User: The target is an exonuclease from Euryarchaeota, possibly just one domain of it.

Target sequence: MGKLIVCLHNVHSGRKVEEIAKLSFSLGCDLLVISKPSGTAAQVGVPIASRIAFESEKSLLVTRDLEEAIEVLNPRKVYIGELPERGGRRKLDYEEVVSQLEEGDVMFVVSGSPPGVSSRDQELGEVVYLIERDLGSIGAVAVFLYEILKLKKEG

Starting binder: MTYEEVKERIEIYKKAVEVAEKRGEEPSIELARAKLSEEDFEKLKDDPNVEKTPVSEKELVIILKNPNGGWLSFRIEVKE

Modelled complex:
Amino acid sequence: MGKLIVCLHNVHSGRKVEEIAKLSFSLGCDLLVISKPSGTAAQVGVPIASRIAFESEKSLLVTRDLEEAIEVLNPRKVYIGELPERGGRRKLDYEEVVSQLEEGDVMFVVSGSPPGVSSRDQELGEVVYLIERDLGSIGAVAVFLYEILKLKKEG
Amino acid sequence: MTYEEVKERIEIYKKAVEVAEKRGEEPSIELARAKLSEEDFEKLKDDPNVEKTPVSEKELVIILKNPNGGWLSFRIEVKE
């Protein structure tokens, strides 16, 4: 069974980093990537996320950009979460995600700031939407992880 | 974390250092930490293929260096 990886990309709010770390590790994320953090995300958020990862017995990786994260982790599949009007080509099939995890690591990328994941970075994965409503980054991570958790029948 | 999970994470960090070196960059500095059961800690301590620095009876550090001046430290301690 591969690792379920969440990547919070291009984030500058330390509070958002903290909330994503708590949420992700609680809902079965194996490794959280914080790519391209700046401001309080880098100075305050990352140290807090590191503590949360340690206490949760999970893993954190910090990279300068999304391309670096993918090069280091070499996931089998990269999904990039964006609404249809921002590049999402299809609704994510959560059973597909579980099937991908049987064969390797899966990364789910969300943008930590407006306007979203750049067109260039979108070329690094498959751009999908969760629902046709704007959930925000925290909401998108919650829905993604919870839907996967339900399919894995956690006891 | 288990001994096997820590070994996998060491490989991720080795790759991170390698990628940074290829880019002519320092690896990202982060507070990498893990905790293991006493049994798993002893397995790691006794593994001759893992380069490590003892800090105390219940703590060790793995340091991965980039020739370009950066390093990543991964601190590992016994649970409880």

Expert: All structures here, and every gain, loss or tie, are computed rather than measured.

User: Does Ala34→Ser render the binder less effective at binding the target?

Expert: No, it is predicted to be about equally effective. Either side chain at this strand position only grazes target Phe54, so the added hydroxyl has little to do. Some new packing appears elsewhere without clear benefit, and the starting design remains the incumbent.

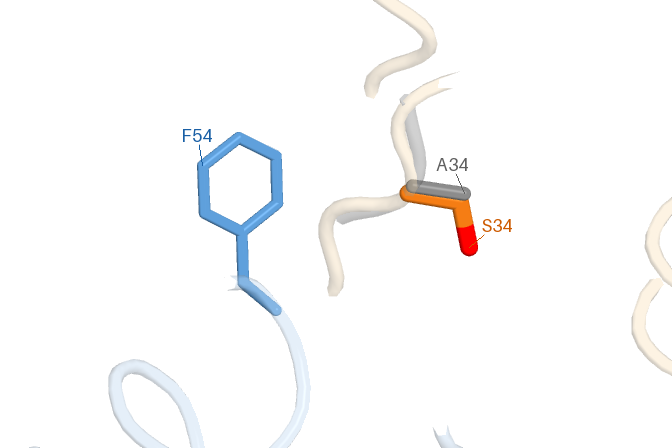
Ala34→Ser beside Phe54, with the old side chain gray, the new one orange and target residues blue. Dashes in these pictures mark polar contacts in a single prediction; only those that persist from model to model count as bonds in the text.

User: Does Arg23→Glu impair binding?

Expert: Yes, predicted binding is impaired, and the candidate is dropped. From the binder's first helix, Arg23 forms a salt bridge with target Asp65 and rests against Glu68. Glutamate pairs with target Arg64 instead but lies near Glu71, a like charge. This mostly acidic patch seems to prefer a positive partner.

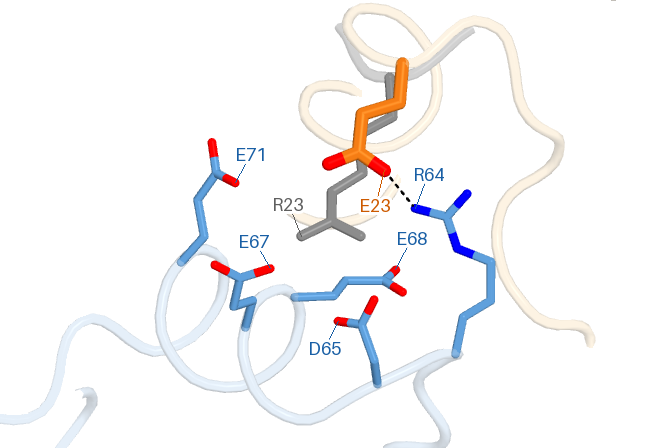
Arg23→Glu with target Arg64, Asp65, Glu67, Glu68 and Glu71.

User: Is complex formation favoured or disfavoured by Ser28→Val?

Expert: Favoured, in the prediction. The loop serine donates a hydrogen bond to the backbone of target Val62, whereas valine nestles against Val62, Thr63 and Arg64. Binder Tyr13 and Glu30 also gain packing, on target Leu61 and Val62 respectively. Nonpolar contact appears to be worth more here than the hydrogen bond. This candidate becomes the incumbent.

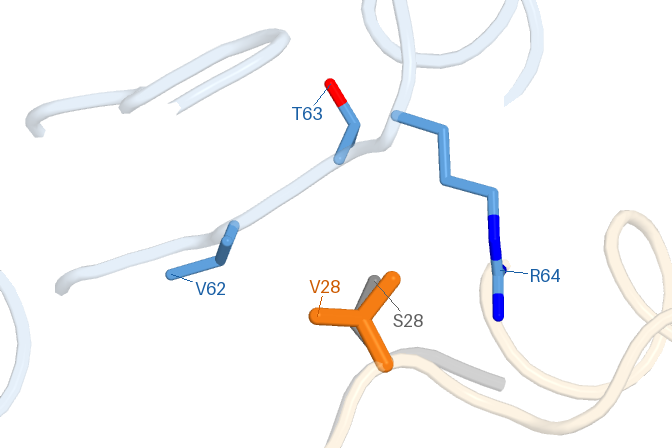
Ser28→Val with target Val62, Thr63 and Arg64.

User: Does Ala32→Thr make the association less stable?

Expert: Yes, much less stable in the model, so Ala32 stays. This strand alanine brushes target Ser50, while threonine makes no lasting contact. Binder Glu30 loses its packing on target Val62, though binder Arg9 gains hydrogen bonds. The branched side chain may fit poorly, but the contacts hardly explain so large a loss.

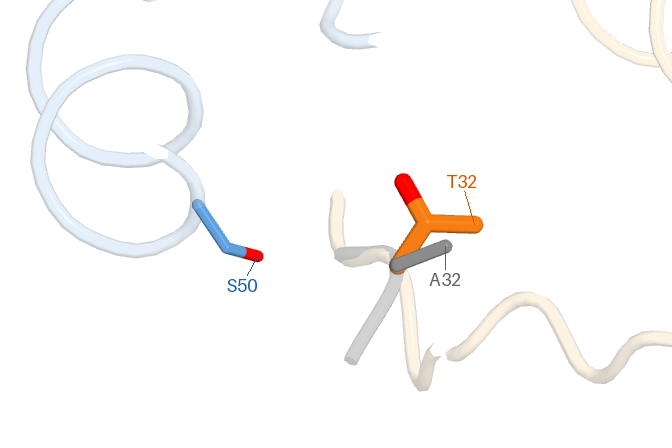
Ala32→Thr near target Ser50.

User: Does Glu26→Gly leave the binder less effective?

Expert: Yes, far less by prediction, and it is rejected. Glu26 hydrogen-bonds to target Arg64 through its backbone, and the glycine variant cannot be placed reliably on the target. Glycine could make the same bond, so its flexibility may be unsettling the loop.

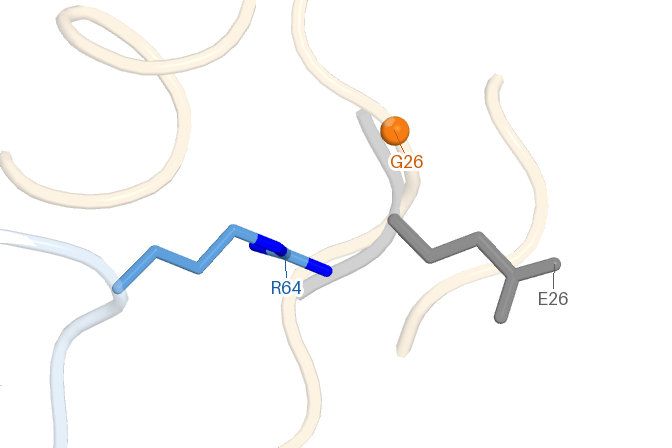
Glu26→Gly laid onto the earlier design's pose, with target Arg64.

User: Does Ile12→Leu/Glu30→Arg/Arg33→Met/Lys35→Gln impair binding?

Expert: Yes, modelled binding is weaker, and the incumbent stands. Ile12 sits against target Leu73, whereas leucine only skims Leu31, Val72 and Leu73 there. Arg30 loses glutamate's hydrogen bond and packing with target Val62. Met33 and Gln35 still meet target Phe54, but Gln35 lacks lysine's reach to Glu55 and Glu57. No single mutation can be blamed.

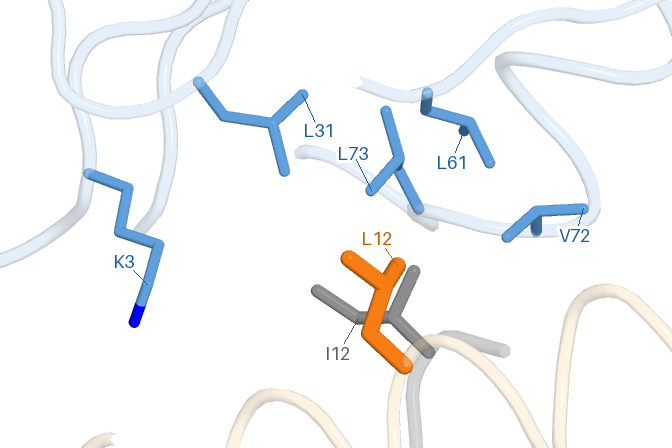
Ile12→Leu with target Lys3, Leu31, Leu61, Val72 and Leu73.

User: Is complex formation favoured or disfavoured by Glu77→Leu?

Expert: Neither; predicted formation is essentially unaffected. Both residues lean on target Phe54 from the binder's fourth strand, suggesting that the side chain's carbons matter more than its charge. The incumbent keeps Glu77.

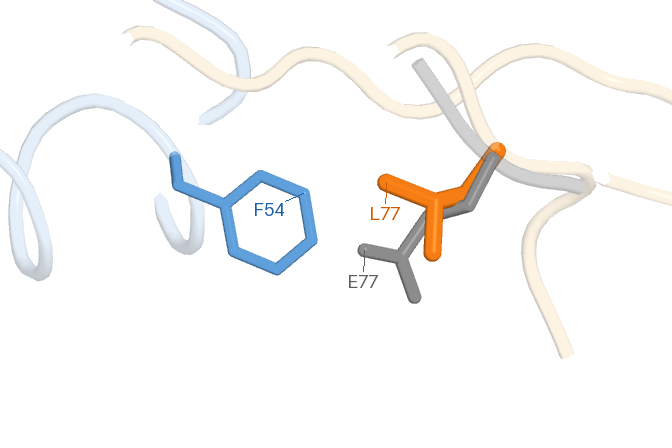
Glu77→Leu beside target Phe54.

User: Does Ile12→Trp/Pro27→Asp/Val28→Asn/Ala34→Gln destabilise the association?

Expert: Yes, it is predicted to be far less stable, and the candidate is discarded. No trustworthy pose emerges. In the incumbent, Ile12 and Val28 supply nonpolar packing, while Pro27 and Ala34 lightly touch target Arg64 and Phe54. Added bulk, added polarity or a looser loop could each contribute.

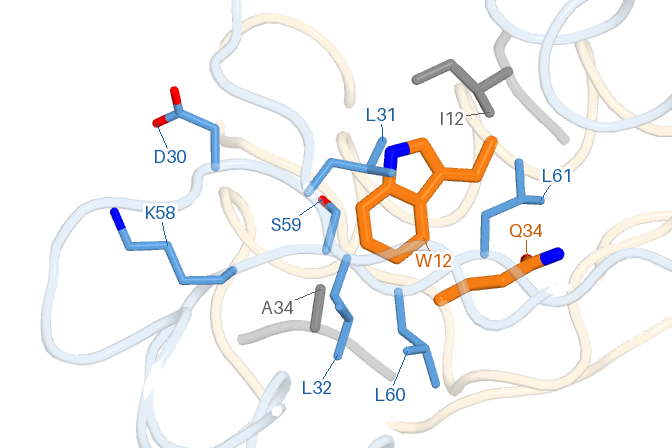
Ile12→Trp and Ala34→Gln laid onto the earlier design's pose, with target residues including Leu31, Lys58, Ser59, Leu60 and Leu61.

User: Does Arg9→Ile/Val19→Ile/Arg33→Thr/Lys79→Glu make the binder less effective?

Expert: Yes, much less in the prediction, so none is kept. The original residues meet the target at Ser59, Glu71 and Val72, Phe54, and Glu57, respectively, but the variant has no dependable pose. Reversing the charge of Lys79 could turn its salt bridge with Glu57 into repulsion, although that mutation is not isolated.

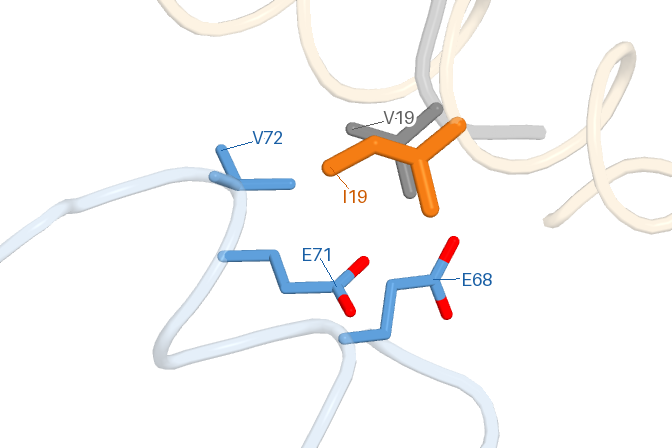
Val19→Ile with target Glu68, Glu71 and Val72.

User: Does Ala34→Gln alone impair binding?

Expert: Yes, computed binding suffers greatly, and it is set aside. Glutamine makes only glancing contact with target Phe54 and Lys58, while binder Lys35 loses its packing on target Glu57, Glu77 on Phe54, and Glu30 on Val62. Since serine is tolerated, this position probably has room only for small residues. That may also help explain the earlier combination containing Gln34.

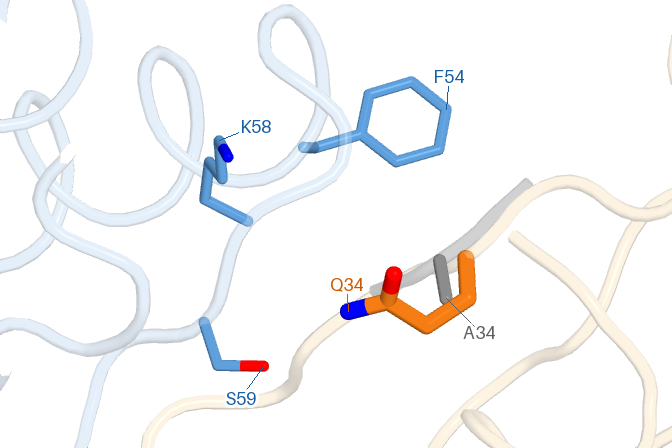
Ala34→Gln with target Phe54, Lys58 and Ser59.

User: Is complex formation favoured or disfavoured by Arg9→Met/Glu30→Phe/Ala34→Ser/Lys35→Arg?

Expert: Favoured, according to the model, and this is the new incumbent. Phe30 gives up glutamate's hydrogen bond to the backbone of target Val62 but spreads across Leu60, Leu61 and Val62, a nonpolar stretch suited to an aromatic ring. Arg35 stays against target Phe54 and Glu57 and hydrogen-bonds to the backbone of Glu55. Met9 rests on target Ser59 as arginine does, and Ser34 still just brushes Phe54. Phe30 and Arg35 are plausible contributors, but the gain belongs to the set.

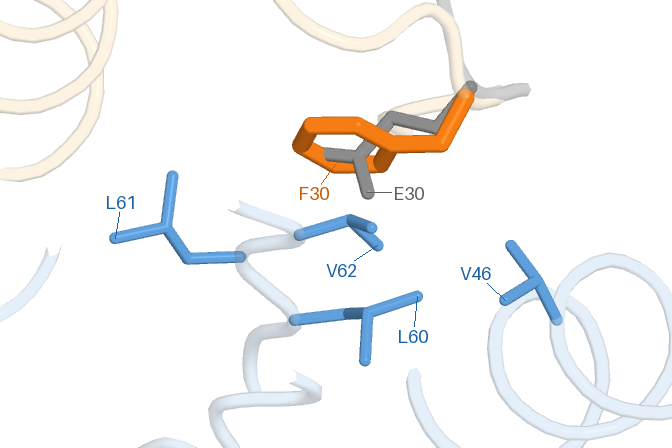
Glu30→Phe with target Val46, Leu60, Leu61 and Val62.

User: Does Met1→Tyr/Tyr13→Leu/Lys22→Gly/Glu25→Arg make the association less stable?

Expert: Yes, predicted stability falls sharply, and the incumbent holds. Tyr1 exchanges methionine's contacts with target Glu57 for a hydrogen bond to Ser59. Leu13 loses tyrosine's packing on target Leu61 and its hydrogen bond to the Leu60 backbone. Gly22 loses the salt bridge to target Glu71 and may weaken the helix. Arg25 pairs with target Asp65 and Glu68, but faces Arg64 with a like charge where glutamate forms a salt bridge. The losses seem to outweigh the gains.

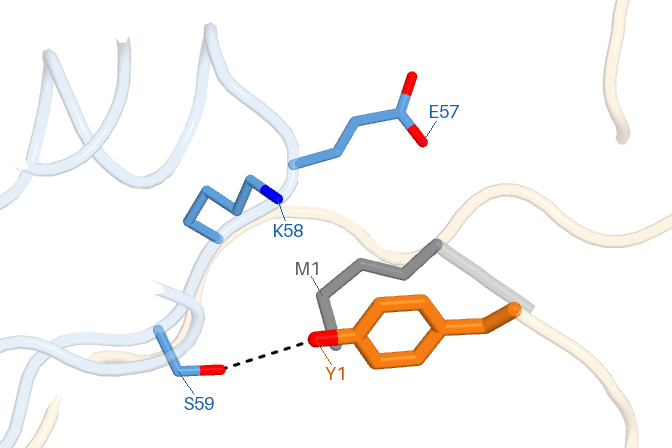
Met1→Tyr with target Glu57, Lys58 and Ser59.

User: Does Leu31→Glu/Ser56→Thr/Lys58→Asn/Lys79→Glu render the binder less effective?

Expert: Yes, far less effective as modelled, and it is not adopted. The complex has no reliable pose. In the incumbent, binder Leu31 hydrogen-bonds through its backbone to target Ser50, and binder Ser56 and Lys58 make no persistent contact. Lys79→Glu again removes the partner of target Glu57, but a new charge at position 31 could matter too.

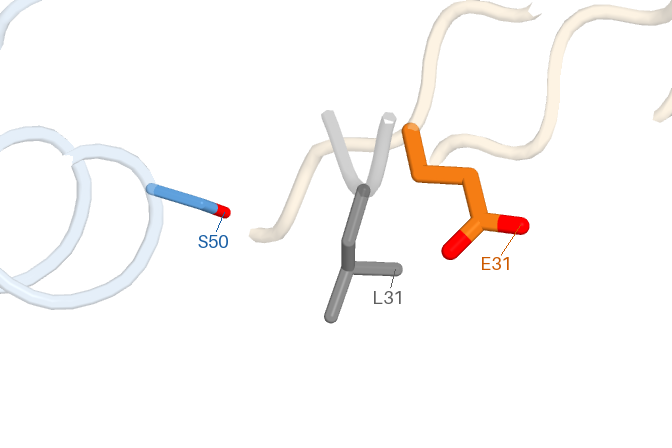
Leu31→Glu laid onto the earlier design's pose, with target Ser50.

User: Does Glu26→Asp impair binding?

Expert: No, predicted binding is left intact, and Glu26 stays. Aspartate keeps the backbone hydrogen bond to target Arg64. Set beside the glycine result, this suggests that exact side-chain length matters less than loop shape, or perhaps negative charge.

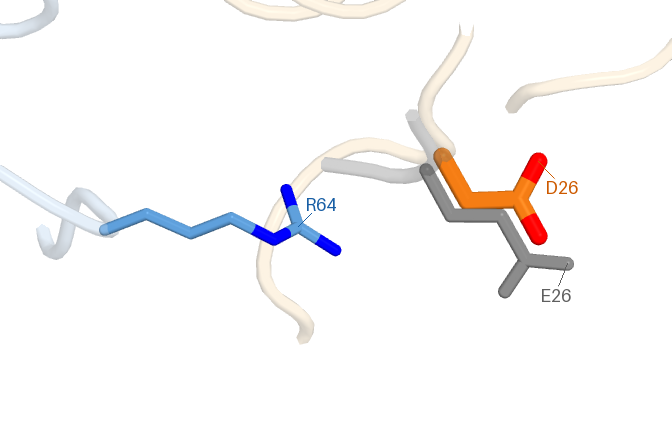
Glu26→Asp beside target Arg64.

User: Is complex formation favoured or disfavoured by Ile12→Ala?

Expert: Strongly disfavoured in the prediction, so Ile12 is retained. Alanine touches target Val72 instead of Leu73, and the binder shifts. Its Met1 leaves target Glu57 and its Glu8 stops packing on Lys3, while its Glu5 pairs with Lys3 but approaches the like-charged Asp105. Isoleucine's nonpolar bulk probably holds the helix in position.

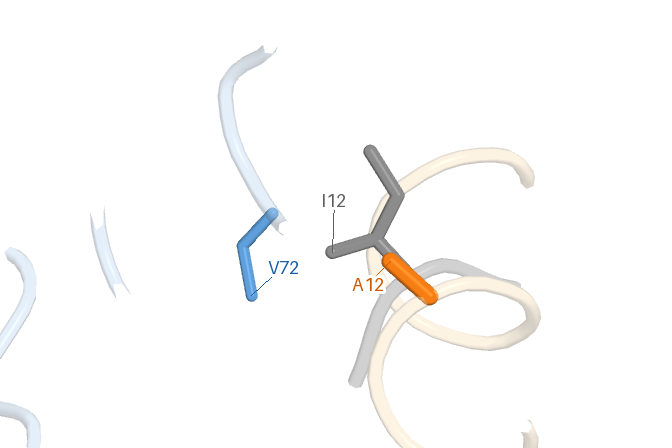
Ile12→Ala with target Val72, the old binder laid onto the new pose.

User: Does Glu8→Gln/Tyr13→Trp/Leu31→Tyr/Arg35→Leu make the association less stable?

Expert: Yes, much less stable by computation, and it is rejected. Gln8 loses the salt bridge to target Lys3, and Trp13 only skims Leu60 and Leu61, without tyrosine's hydrogen bond. Tyr31 keeps the backbone bond to target Ser50. Leu35 retains Phe54 but loses Glu55 and Glu57, acidic residues that suit a long basic side chain. The individual effects cannot be separated.

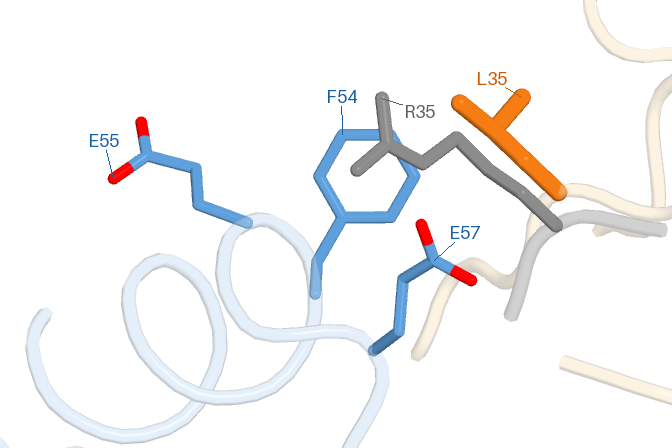
Arg35→Leu with target Phe54, Glu55 and Glu57.

User: Which design comes out best?

Expert: The one carrying Arg9→Met/Ser28→Val/Glu30→Phe/Ala34→Ser/Lys35→Arg, which is predicted to bind better than the start, with a confidently modelled interface.

Final binder: MTYEEVKEMIEIYKKAVEVAEKRGEEPVIFLARSRLSEEDFEKLKDDPNVEKTPVSEKELVIILKNPNGGWLSFRIEVKE

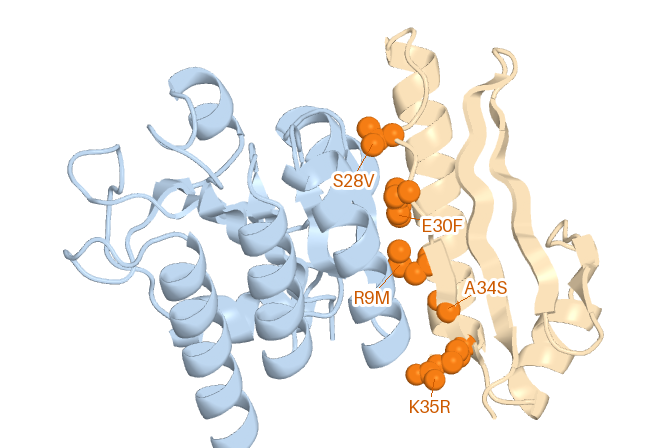
The whole final complex, target pale blue and binder pale orange, with side chains that differ from the start as orange spheres.

User: What does this target want from a binder?

Expert: The predictions favour nonpolar cover along target Leu60 to Arg64, from binder Val28 and, with less direct evidence, Phe30 and Tyr13. Binder Ile12 should keep its bulk against target Leu73, with Ala16 and Val19 on Val72.

Around that core, they favour complementary charges. Binder Arg23 facing target Asp65 and Glu71 has the clearest support. Binder Lys22 near Glu71, Lys79 near Glu57 and Glu8 near Lys3 fit the pattern, though they change only in combinations. Target Phe54 is covered by the long side chains of binder Arg33, Arg35 and Glu77, where leucine serves equally.

They favour small residues at binder positions 32 and 34, alanine at the first and alanine or serine at the second, and glutamate or aspartate at 26. The mutations to avoid are alanine at 12, glutamate at 23, glycine at 26, threonine at 32 and glutamine at 34, each predicted to weaken binding on its own.